# Mutating a nanobody against a CBM-cenC domain-containing protein

The target was a CBM-cenC domain-containing protein from Metabacillus indicus.

Target sequence: MQIVNRIVNGSFEEGVVAPDSLPSPWLGVRSGVYEGIGHTGKRFGILGTGDNSFICQYVDVNAGESFEFKASMAADSNPSEPRPSATIYILISYYNDSFEFLGYGLKTFIAYDNLTSYSPSKTWSQIYAVTTTAPPGTTKALVLINKLAPIEYFEAPILIDDVMLTTYQIYNSEN

Starting nanobody, numbered sequentially along the chain: DVQLQASGGGSVQAGGSLRLSCVASQNISSFYEMGWYRQVPGSQRERVALIDFSRALYAGSVEGRFTISRDNAKNSIYLQMNNLKPEDSAVYYCRAGSFDSYWGQGTQVTVSS

The two are predicted to dock like this:
């Protein structure tokens, strides 16, 4: 029995580093990768300010599976000069091969201004949740982290690192 | 090891305009966010305008009057300040930072009524 992570490049350590572009297989809007002190390594994802910003990834999953979702997240903020984080939705959506929606595995959020400040000590919040079981017909999941548009000025950019969607898998020696 | 040189301050009458400039010692495309802050003696430094790869953000008190801009070829950011008011009088500081802050020397703006 092994722990299997379905997120690819969850640490953002592979591919290009650009503030407005994402390395494969990540997709997003107003998002990119930056170099700094990550939760691990030297890189992390970043969600920009001024409007909603998101990253997402489609992953292959099987019907009957359930997952532990993890991510390290922080606000680009400092207690001596605070910036609030906008509300962030975390959605995991199940699909079949035709991309028909089969239901949510996870639908949760991080409330307004409820992330740790990254500066000065490079501190991260750990986000953890368990998904519902993937319904019959499921072959794909969309993992989406979406910062909503701010309701106040000078909201913080959001840092994301070490995104994981893990499950248990038993190797079959007949494979 | 980042140097920022702010300039363009001065004295103007209310309703006037000034343009602040901030020149960086290295390529500003490497900074996620840059901006302008201001400080009145005895108060904390406050955010005036920020610019990143995506958007410019403004304090409510200056929105519509001030415009931040970025010129990567000149390693500079600017603050165009129009319709100045006496309450805009302060020392203005430019800031560059990705997650650590680098500050320029202040430039004084004085607006007389």
């Amino acid at each position: 029995m092994q722990i299997v992570n379905r997120i690819v490049n969850g640490s953002f350590e592979e591919g290009v580093v650009a503030p407005d572009s994402l390395p494969s297989p990540w997709l997003g809007v107003r998002s990119g990768v930056y170099e700094g002190i990550g939760h691990t390594g030297k890189r992390f994802g970043i969600l920009g300010t001024g409007d909603n910003s998101f990253i997402c990834q489609y992953v292959d999953v099987n019907a009957g599976e359930s997952f532990e979702f993890k991510a390290s997240m922080a606000a680009d903020s400092n207690p001596s000069e605070p910036r609030p984080s906008a509300t962030i939705y975390i959605l995991i959506s199940y699909y079949n091969d035709s991309f028909e929606f089969l239901g949510y595995g996870l639908k949760t959020f991080i409330a307004y201004d409820n992330l740790t400040s990254y500066s000065p000590s490079k501190t991260w919040s750990q986000i953890y949740a368990v998904t519902t079981t993937a319904p019959p017909g499921t072959t794909k999941a969309l993992v989406l982290i979406n910062k909503l548009a701010p309701i106040e000025y000078f909201e913080a950019p959001i840092l994301i690192d070490d995104v994981m969607l893990t499950t248990y898998q038993i190797y079959n020696s007949e494979n | 090891d980042v140097q920022l040189q702010a300039s363009g301050g001065g004295s103007v009458q209310a309703g006037g305009s000034l343009r602040l400039s901030c020149v960086a010692s290295q390529n500003i495309s490497s900074f996620y966010e840059m901006g302008w802050y201001r400080q009145v003696p005895g108060s904390q430094r406050e955010r005036v305008a920020l610019i990143d790869f995506s958007r410019a953000l403004y304090a409510g008190s200056v929105e519509g009057r001030f415009t931040i801009s970025r010129d990567n070829a000149k390693n500079s950011i600017y603050l165009q300040m129009n319709n100045l008011k006496p309450e805009d009088s302060a020392v203005y500081y430019c800031r560059a930072g990705s997650f650590d802050s680098y500050w320029g020397q202040g430039t004084q703006v004085t607006v007389s009524s």

All structures and binding effects described here were computed, and none was measured.

1. The nanobody's Arg55, in CDR2, was mutated to Thr, and predicted binding was essentially unchanged. Arginine had hydrogen-bonded to the backbone of target Gly50 but lay near the like charge of target Arg30. Threonine kept only the packing on Gly50, so the lost bond and the relieved repulsion may have cancelled. The starting design remained the parent sequence.

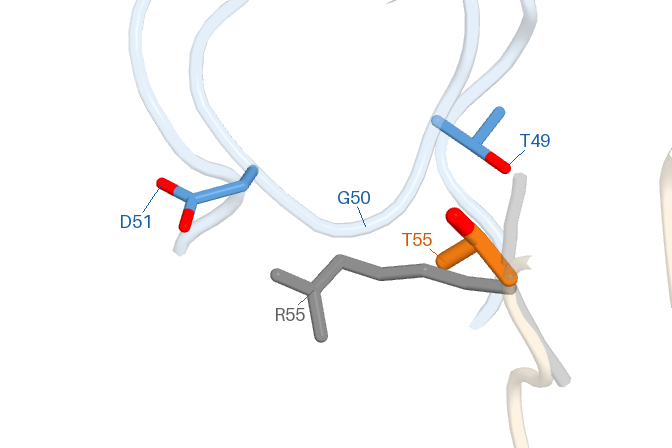
Arg55 to Thr beside target Thr49, Gly50 and Asp51, with the old side chain gray, the new one orange and target residues blue. In every panel, a dashed line is a polar contact in that particular model; the text goes by what most predictions agree on, which may be fewer bonds.

2. Tyr32 to Arg in CDR1, with Asp100 to Gln in CDR3, left modelled binding about the same. Like the tyrosine, Arg32 lay against target Tyr34, Ile46 and Pro157, and it added a salt bridge to target Asp76. Gln100 gave up the bridge to target Lys122, perhaps offsetting that addition. Neither mutation was kept.

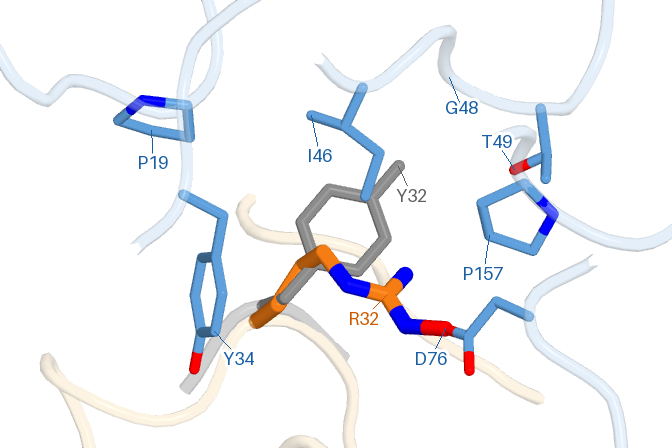
Tyr32 to Arg among target Tyr34, Ile46, Asp76 and Pro157.

3. With Ser54 to Thr in CDR2, predicted affinity sank below that of the parent sequence. Serine had made no lasting contact, whereas threonine touched target Arg30, and the nanobody's Ser98 lost its hold on target Tyr34. The added methyl group may have disturbed how the loops sat.

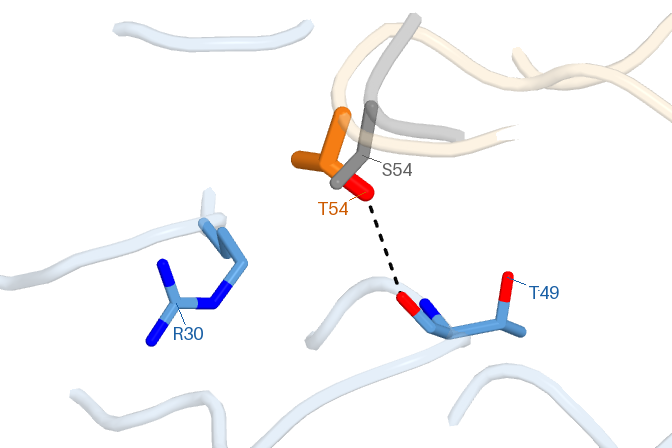
Ser54 to Thr near target Arg30 and Thr49.

4. Leu50 to Arg in CDR2, with Phe99 to Asp in CDR3, was a large loss for computed binding. Position 50 traded nonpolar contact with target Phe154 for a positive charge beside target Arg83. Phe99 had rested on a largely hydrophobic patch including target Tyr34, Phe44, Ile46 and Tyr118, while Asp99 paired with target Lys122 instead. The nanobody shifted on the target, and either new charge could have been responsible.

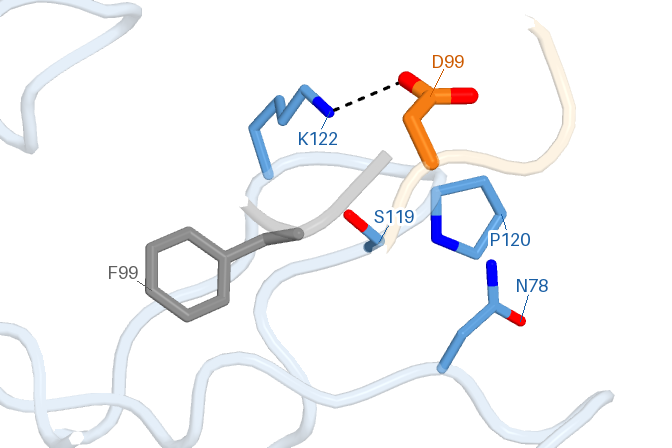
Phe99 to Asp near target Ser119 and Lys122, with the old binder superposed on the new pose.

5. The variant carrying Tyr58 to Phe and Ala59 to Phe, both in CDR2, was severely impaired in predicted binding. Tyr58 had only grazed target Tyr153 and Phe154, and Ala59 had sat against Phe154. The variant could not be placed reliably, so its contacts were unknown. A ring may not have fitted where the alanine's methyl group had been.

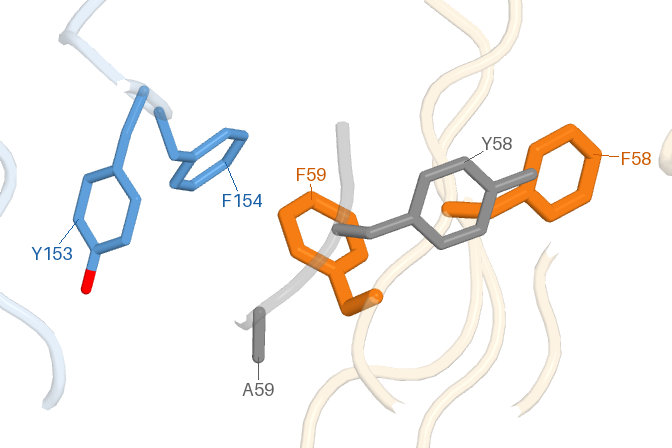
Tyr58 to Phe and Ala59 to Phe beside target Tyr153 and Phe154.

6. Tyr32 to Trp, with Ser98 to Ile in CDR3, weakened modelled binding. The larger ring kept target Tyr34 and Ile46 and reached Pro19, but left Pro157. Ile98 still touched target Tyr34 but had no hydroxyl to hydrogen-bond with it. Added hydrophobic bulk apparently did not repay the contacts given up.

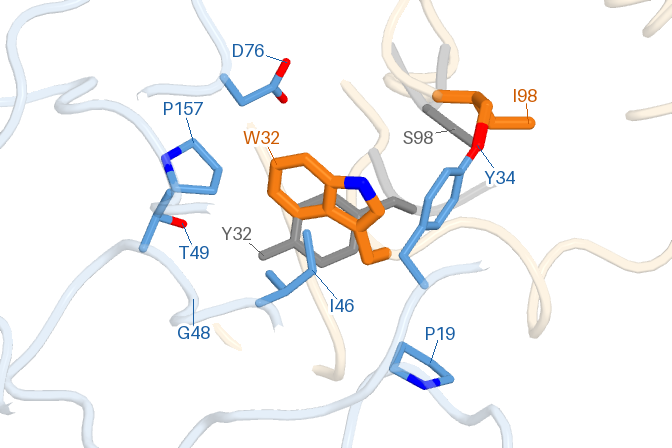
Tyr32 to Trp and Ser98 to Ile with target Pro19, Tyr34, Ile46 and Pro157.

7. After Phe99 to Leu, expected affinity stayed level with the parent sequence, which was retained. Of the phenylalanine's broad patch, leucine kept only target Phe44 and Tyr118. Elsewhere, hydrogen bonds appeared from the nanobody's Tyr32 to target Asp76, and from its Glu33 and Asp52 to target Thr49. Either these compensated, or the ring had contributed less than its contacts suggested.

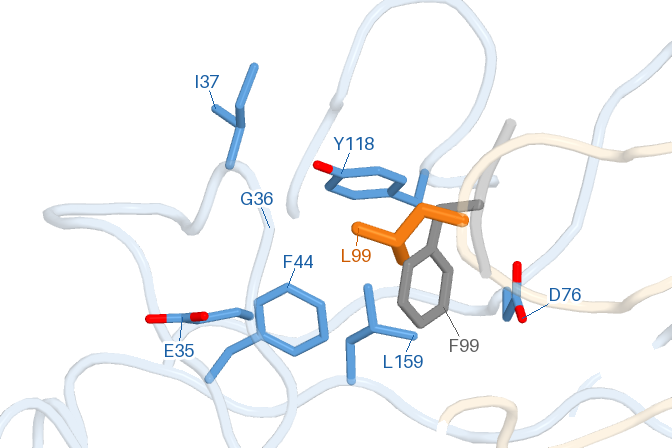
Phe99 to Leu near target Phe44, Asp76, Tyr118 and Leu159.

8. Arg55 to His was predicted to be binding-neutral and was not kept. Histidine lay against target Arg30, Thr49, Gly50 and Asp51, and bonded to the backbone of Thr49 instead of Gly50. As in round 1, removing the positive charge near target Arg30 brought no net benefit, suggesting a tolerant position.

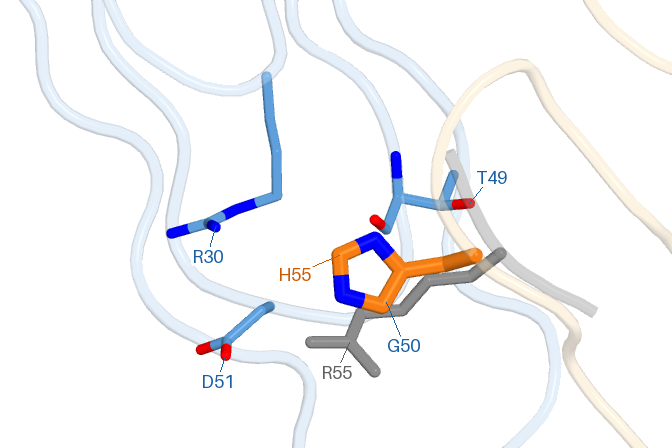
Arg55 to His among target Arg30, Thr49, Gly50 and Asp51.

9. Computed binding was poorer than in the parent sequence for the variant combining Tyr32 to Asn and Phe99 to Lys. Asn32 hydrogen-bonded to target Asp76 but no longer reached target Ile46 or Pro157. Lys99 kept target Phe44 and Tyr118, much as the tolerated leucine had. This hinted that lost packing at position 32 mattered, although the lysine's charge could also have contributed.

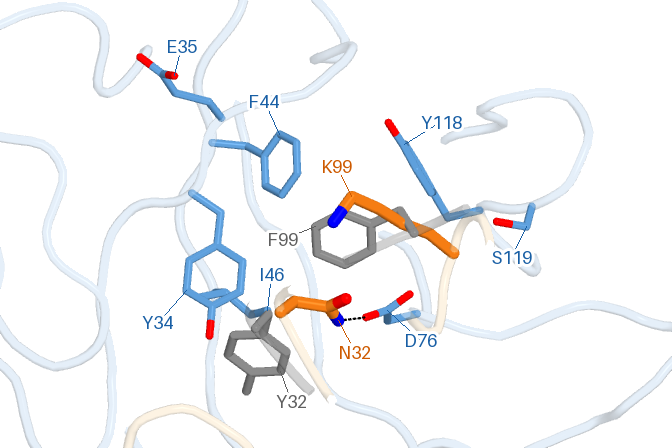
Tyr32 to Asn and Phe99 to Lys with target Tyr34, Phe44, Asp76 and Tyr118.

10. Phe53 to Arg in CDR2 left predicted binding unchanged, and the parent sequence stood. Contact moved from target Pro19 to neighbouring Asp20, without a salt bridge. In this arrangement the phenyl ring had touched little of the target, which may explain why it was replaceable.

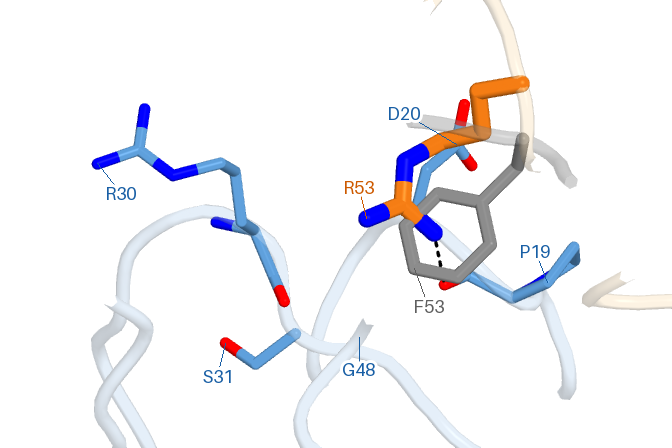
Phe53 to Arg near target Pro19, Asp20 and Arg30.

11. With Asp52 to Ser in CDR2, predicted affinity rose, and the variant became the parent sequence. Aspartate had scarcely reached target Thr49, whereas serine hydrogen-bonded to its backbone. The nanobody's Tyr32 gained a bond to target Asp76, and its Ser29 replaced Phe53 against target Pro19. Similar hydrogen bonds had appeared without benefit in rounds 7, 8 and 10, so the gain may have owed more to fitting a small, uncharged residue against the target backbone.

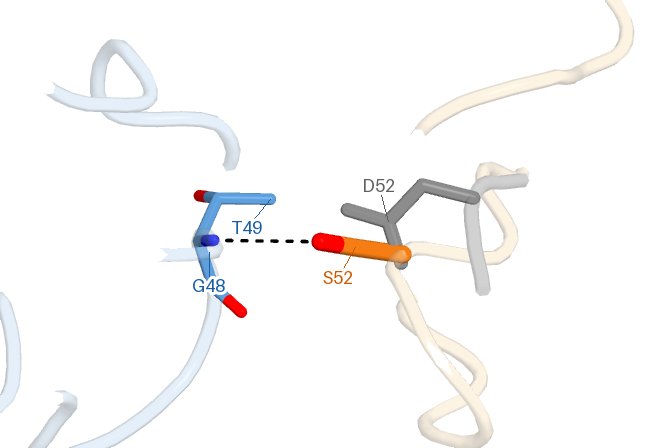
Asp52 to Ser beside target Gly48 and Thr49.

12. Leu57 to Asn in CDR2 was a gain for modelled binding and was carried forward with Ser52. Leucine had lain against target Thr49, Gly50 and Phe154. Asparagine kept Phe154 and hydrogen-bonded to target Glu155, while the nanobody's Ser52 settled against Thr49. An amide seemed to suit this partly aromatic, partly acidic surface, even though the nanobody's Asp100 lost its bridge to target Lys122.

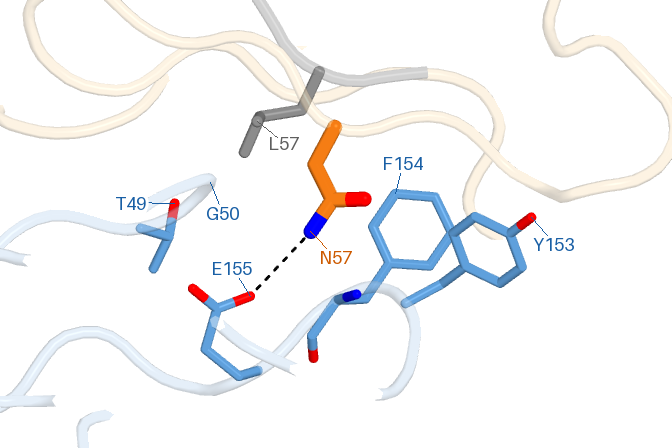
Leu57 to Asn with target Thr49, Phe154 and Glu155.

13. The Tyr32 to Phe variant was greatly impaired in predicted binding. The ring still met target Tyr34, Ile46 and Pro157, but without the hydroxyl it lost target Asp76. The nanobody's Ser52 also came away from target Thr49, suggesting that this hydroxyl in CDR1 helped to keep CDR2 seated.

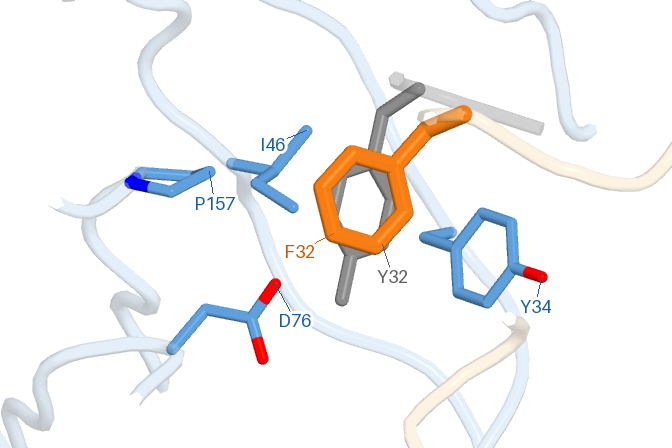
Tyr32 to Phe among target Tyr34, Ile46, Asp76 and Pro157.

14. Tyr32 to Ala sharply weakened computed binding. Alanine held only target Tyr34, through packing and a backbone hydrogen bond, and gave up Ile46, Asp76 and Pro157. The nanobody's Phe53 slipped from target Gly32 and Ile46 toward Pro19 and Asp20, again suggesting that the two loops were coupled.

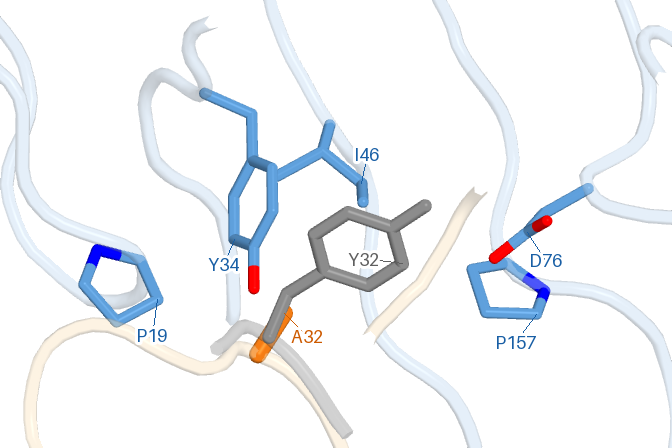
Tyr32 to Ala with target Tyr34, Ile46, Asp76 and Pro157.

15. With Phe53 to Asn and Phe99 to His, expected affinity fell far below that of the parent sequence. Phe53 had by now settled among target Arg30, Ser31, Gly32, Tyr34, Ile46 and Gly48, whereas Asn53 touched only target Pro19. His99 left target Phe44 and bonded to target Asp76, which the nanobody's Tyr32 released. Both the vacated surface and competition for Asp76 were plausible causes.

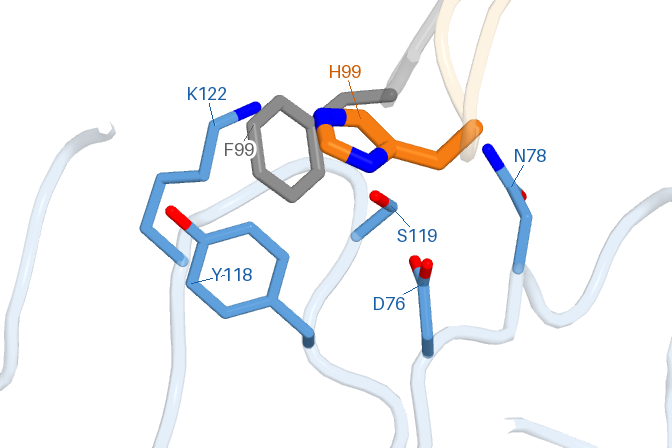
Phe99 to His near target Asp76, Tyr118 and Ser119, with the old binder superposed on the new pose.

16. Gly97 to Asp with Phe99 to Gly, both in CDR3, was a gain for predicted binding, and the pair entered the parent sequence. Gly99 abandoned the ring's contacts with target Gly36, Phe44 and Tyr118, but its backbone bonded to target Lys122, and the nanobody's Asp100 regained its salt bridge there. A more flexible loop may have allowed this. Position 97, previously without a stable contact, now put a negative charge near target Asp76, which did not explain a gain. Neither mutation was tested alone.

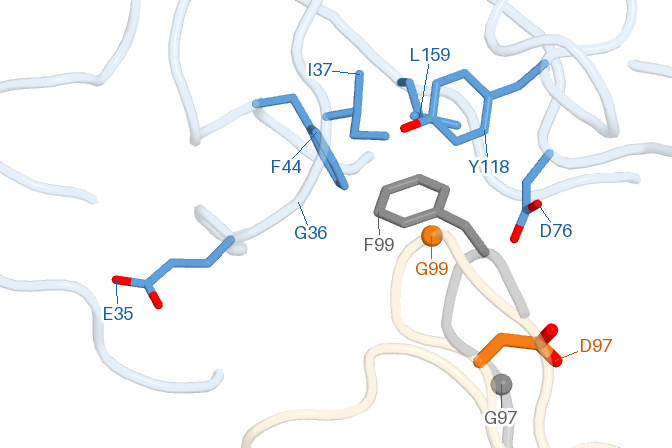
Gly97 to Asp and Phe99 to Gly near target Gly36, Phe44, Asp76 and Tyr118.

17. The Phe53 to Gly variant was badly impaired in modelled binding. Glycine only brushed target Pro19, Asp20 and Tyr34, leaving uncovered the surface around target Gly32, Ile46 and Gly48. The nanobody's Glu33 and Ser52 both lost hydrogen bonds to target Thr49. The ring that had been replaceable in round 10 appeared to have become an anchor.

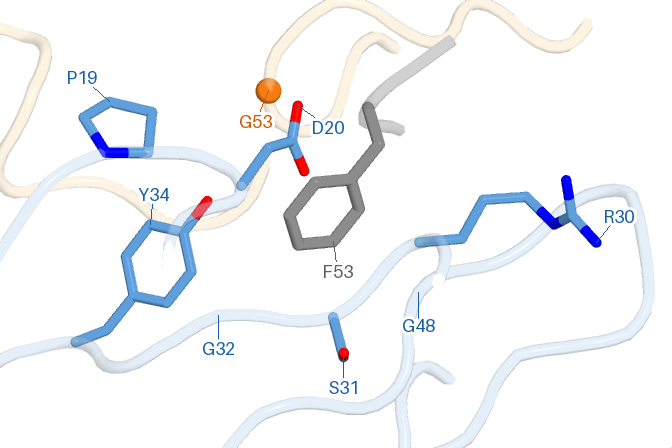
Phe53 to Gly with target Pro19, Arg30, Gly32, Tyr34 and Gly48.

18. Phe53 to Tyr with Arg55 to Tyr greatly weakened predicted binding. Tyr53 lay on target Pro19 and Asp20, perhaps because the phenylalanine's site had no room for a hydroxyl. Tyr55 touched target Thr49 and Gly50 but lacked the salt bridge that Arg55 had by then formed with target Asp51. The nanobody's Glu33 and Ser52 again lost their bonds to Thr49, and the two mutations' effects could not be separated.

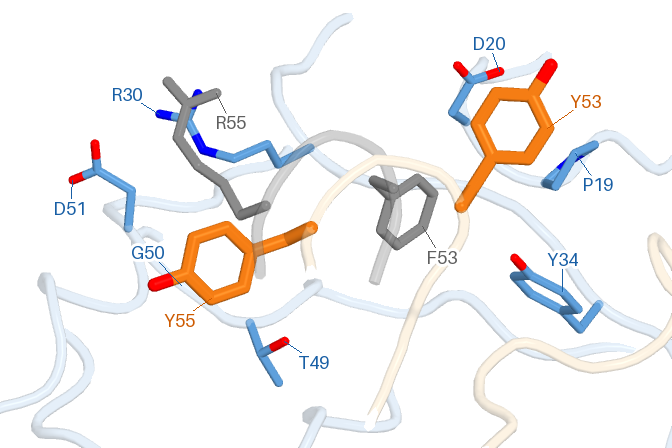
Phe53 to Tyr and Arg55 to Tyr with target Pro19, Asp20, Thr49, Gly50 and Asp51.

The best design came from round 16. It carried Asp52 to Ser, Leu57 to Asn, Gly97 to Asp and Phe99 to Gly, and was predicted to bind far better than the starting nanobody, with a confidently modelled interface.

Final sequence: DVQLQASGGGSVQAGGSLRLSCVASQNISSFYEMGWYRQVPGSQRERVALISFSRANYAGSVEGRFTISRDNAKNSIYLQMNNLKPEDSAVYYCRADSGDSYWGQGTQVTVSS

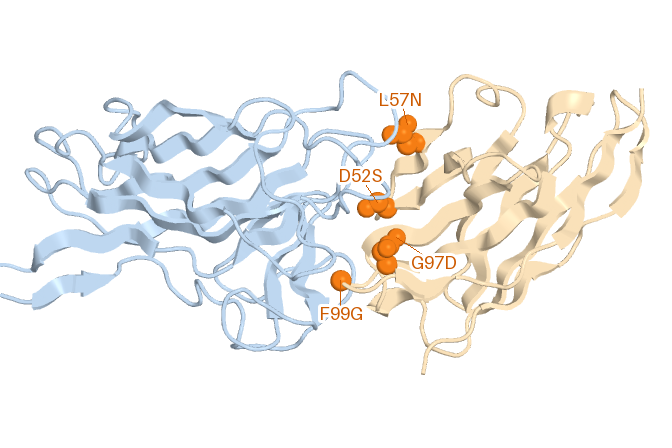
The final complex, with the target pale blue, the nanobody pale orange and side chains that differ from the start as orange spheres.

The predictions favored an interface built on the binder's Tyr32 and Phe53. Position 32 did best with both packing on target Tyr34, Ile46 and Pro157 and a polar tip for target Asp76. Arginine, tolerated in an early double mutation, was the only replacement that offered both. Position 53 favored a plain phenyl ring once it was seated by target Gly32, Ile46 and Gly48.

Around these rings, the models preferred a small neutral hydrogen-bonding residue at 52 for the backbone of target Thr49, and an amide at 57 for target Glu155. In CDR3, Asp97 and Gly99 together, with the loop engaging target Lys122, outperformed a large hydrophobic contact. The binder's Glu33, Arg55 and Arg95 made supporting salt bridges to target Arg83, Asp51 and Glu81, respectively, while its Arg47, Leu50 and Ala59 gathered around target Phe154.

The predictions argued against removing the hydroxyl at binder position 32, removing the seated ring at 53, or placing threonine at 54. Less certainly, because the mutations came in pairs, they also disfavored a positive charge at 50, asparagine or tyrosine at 53, and bulk at 59.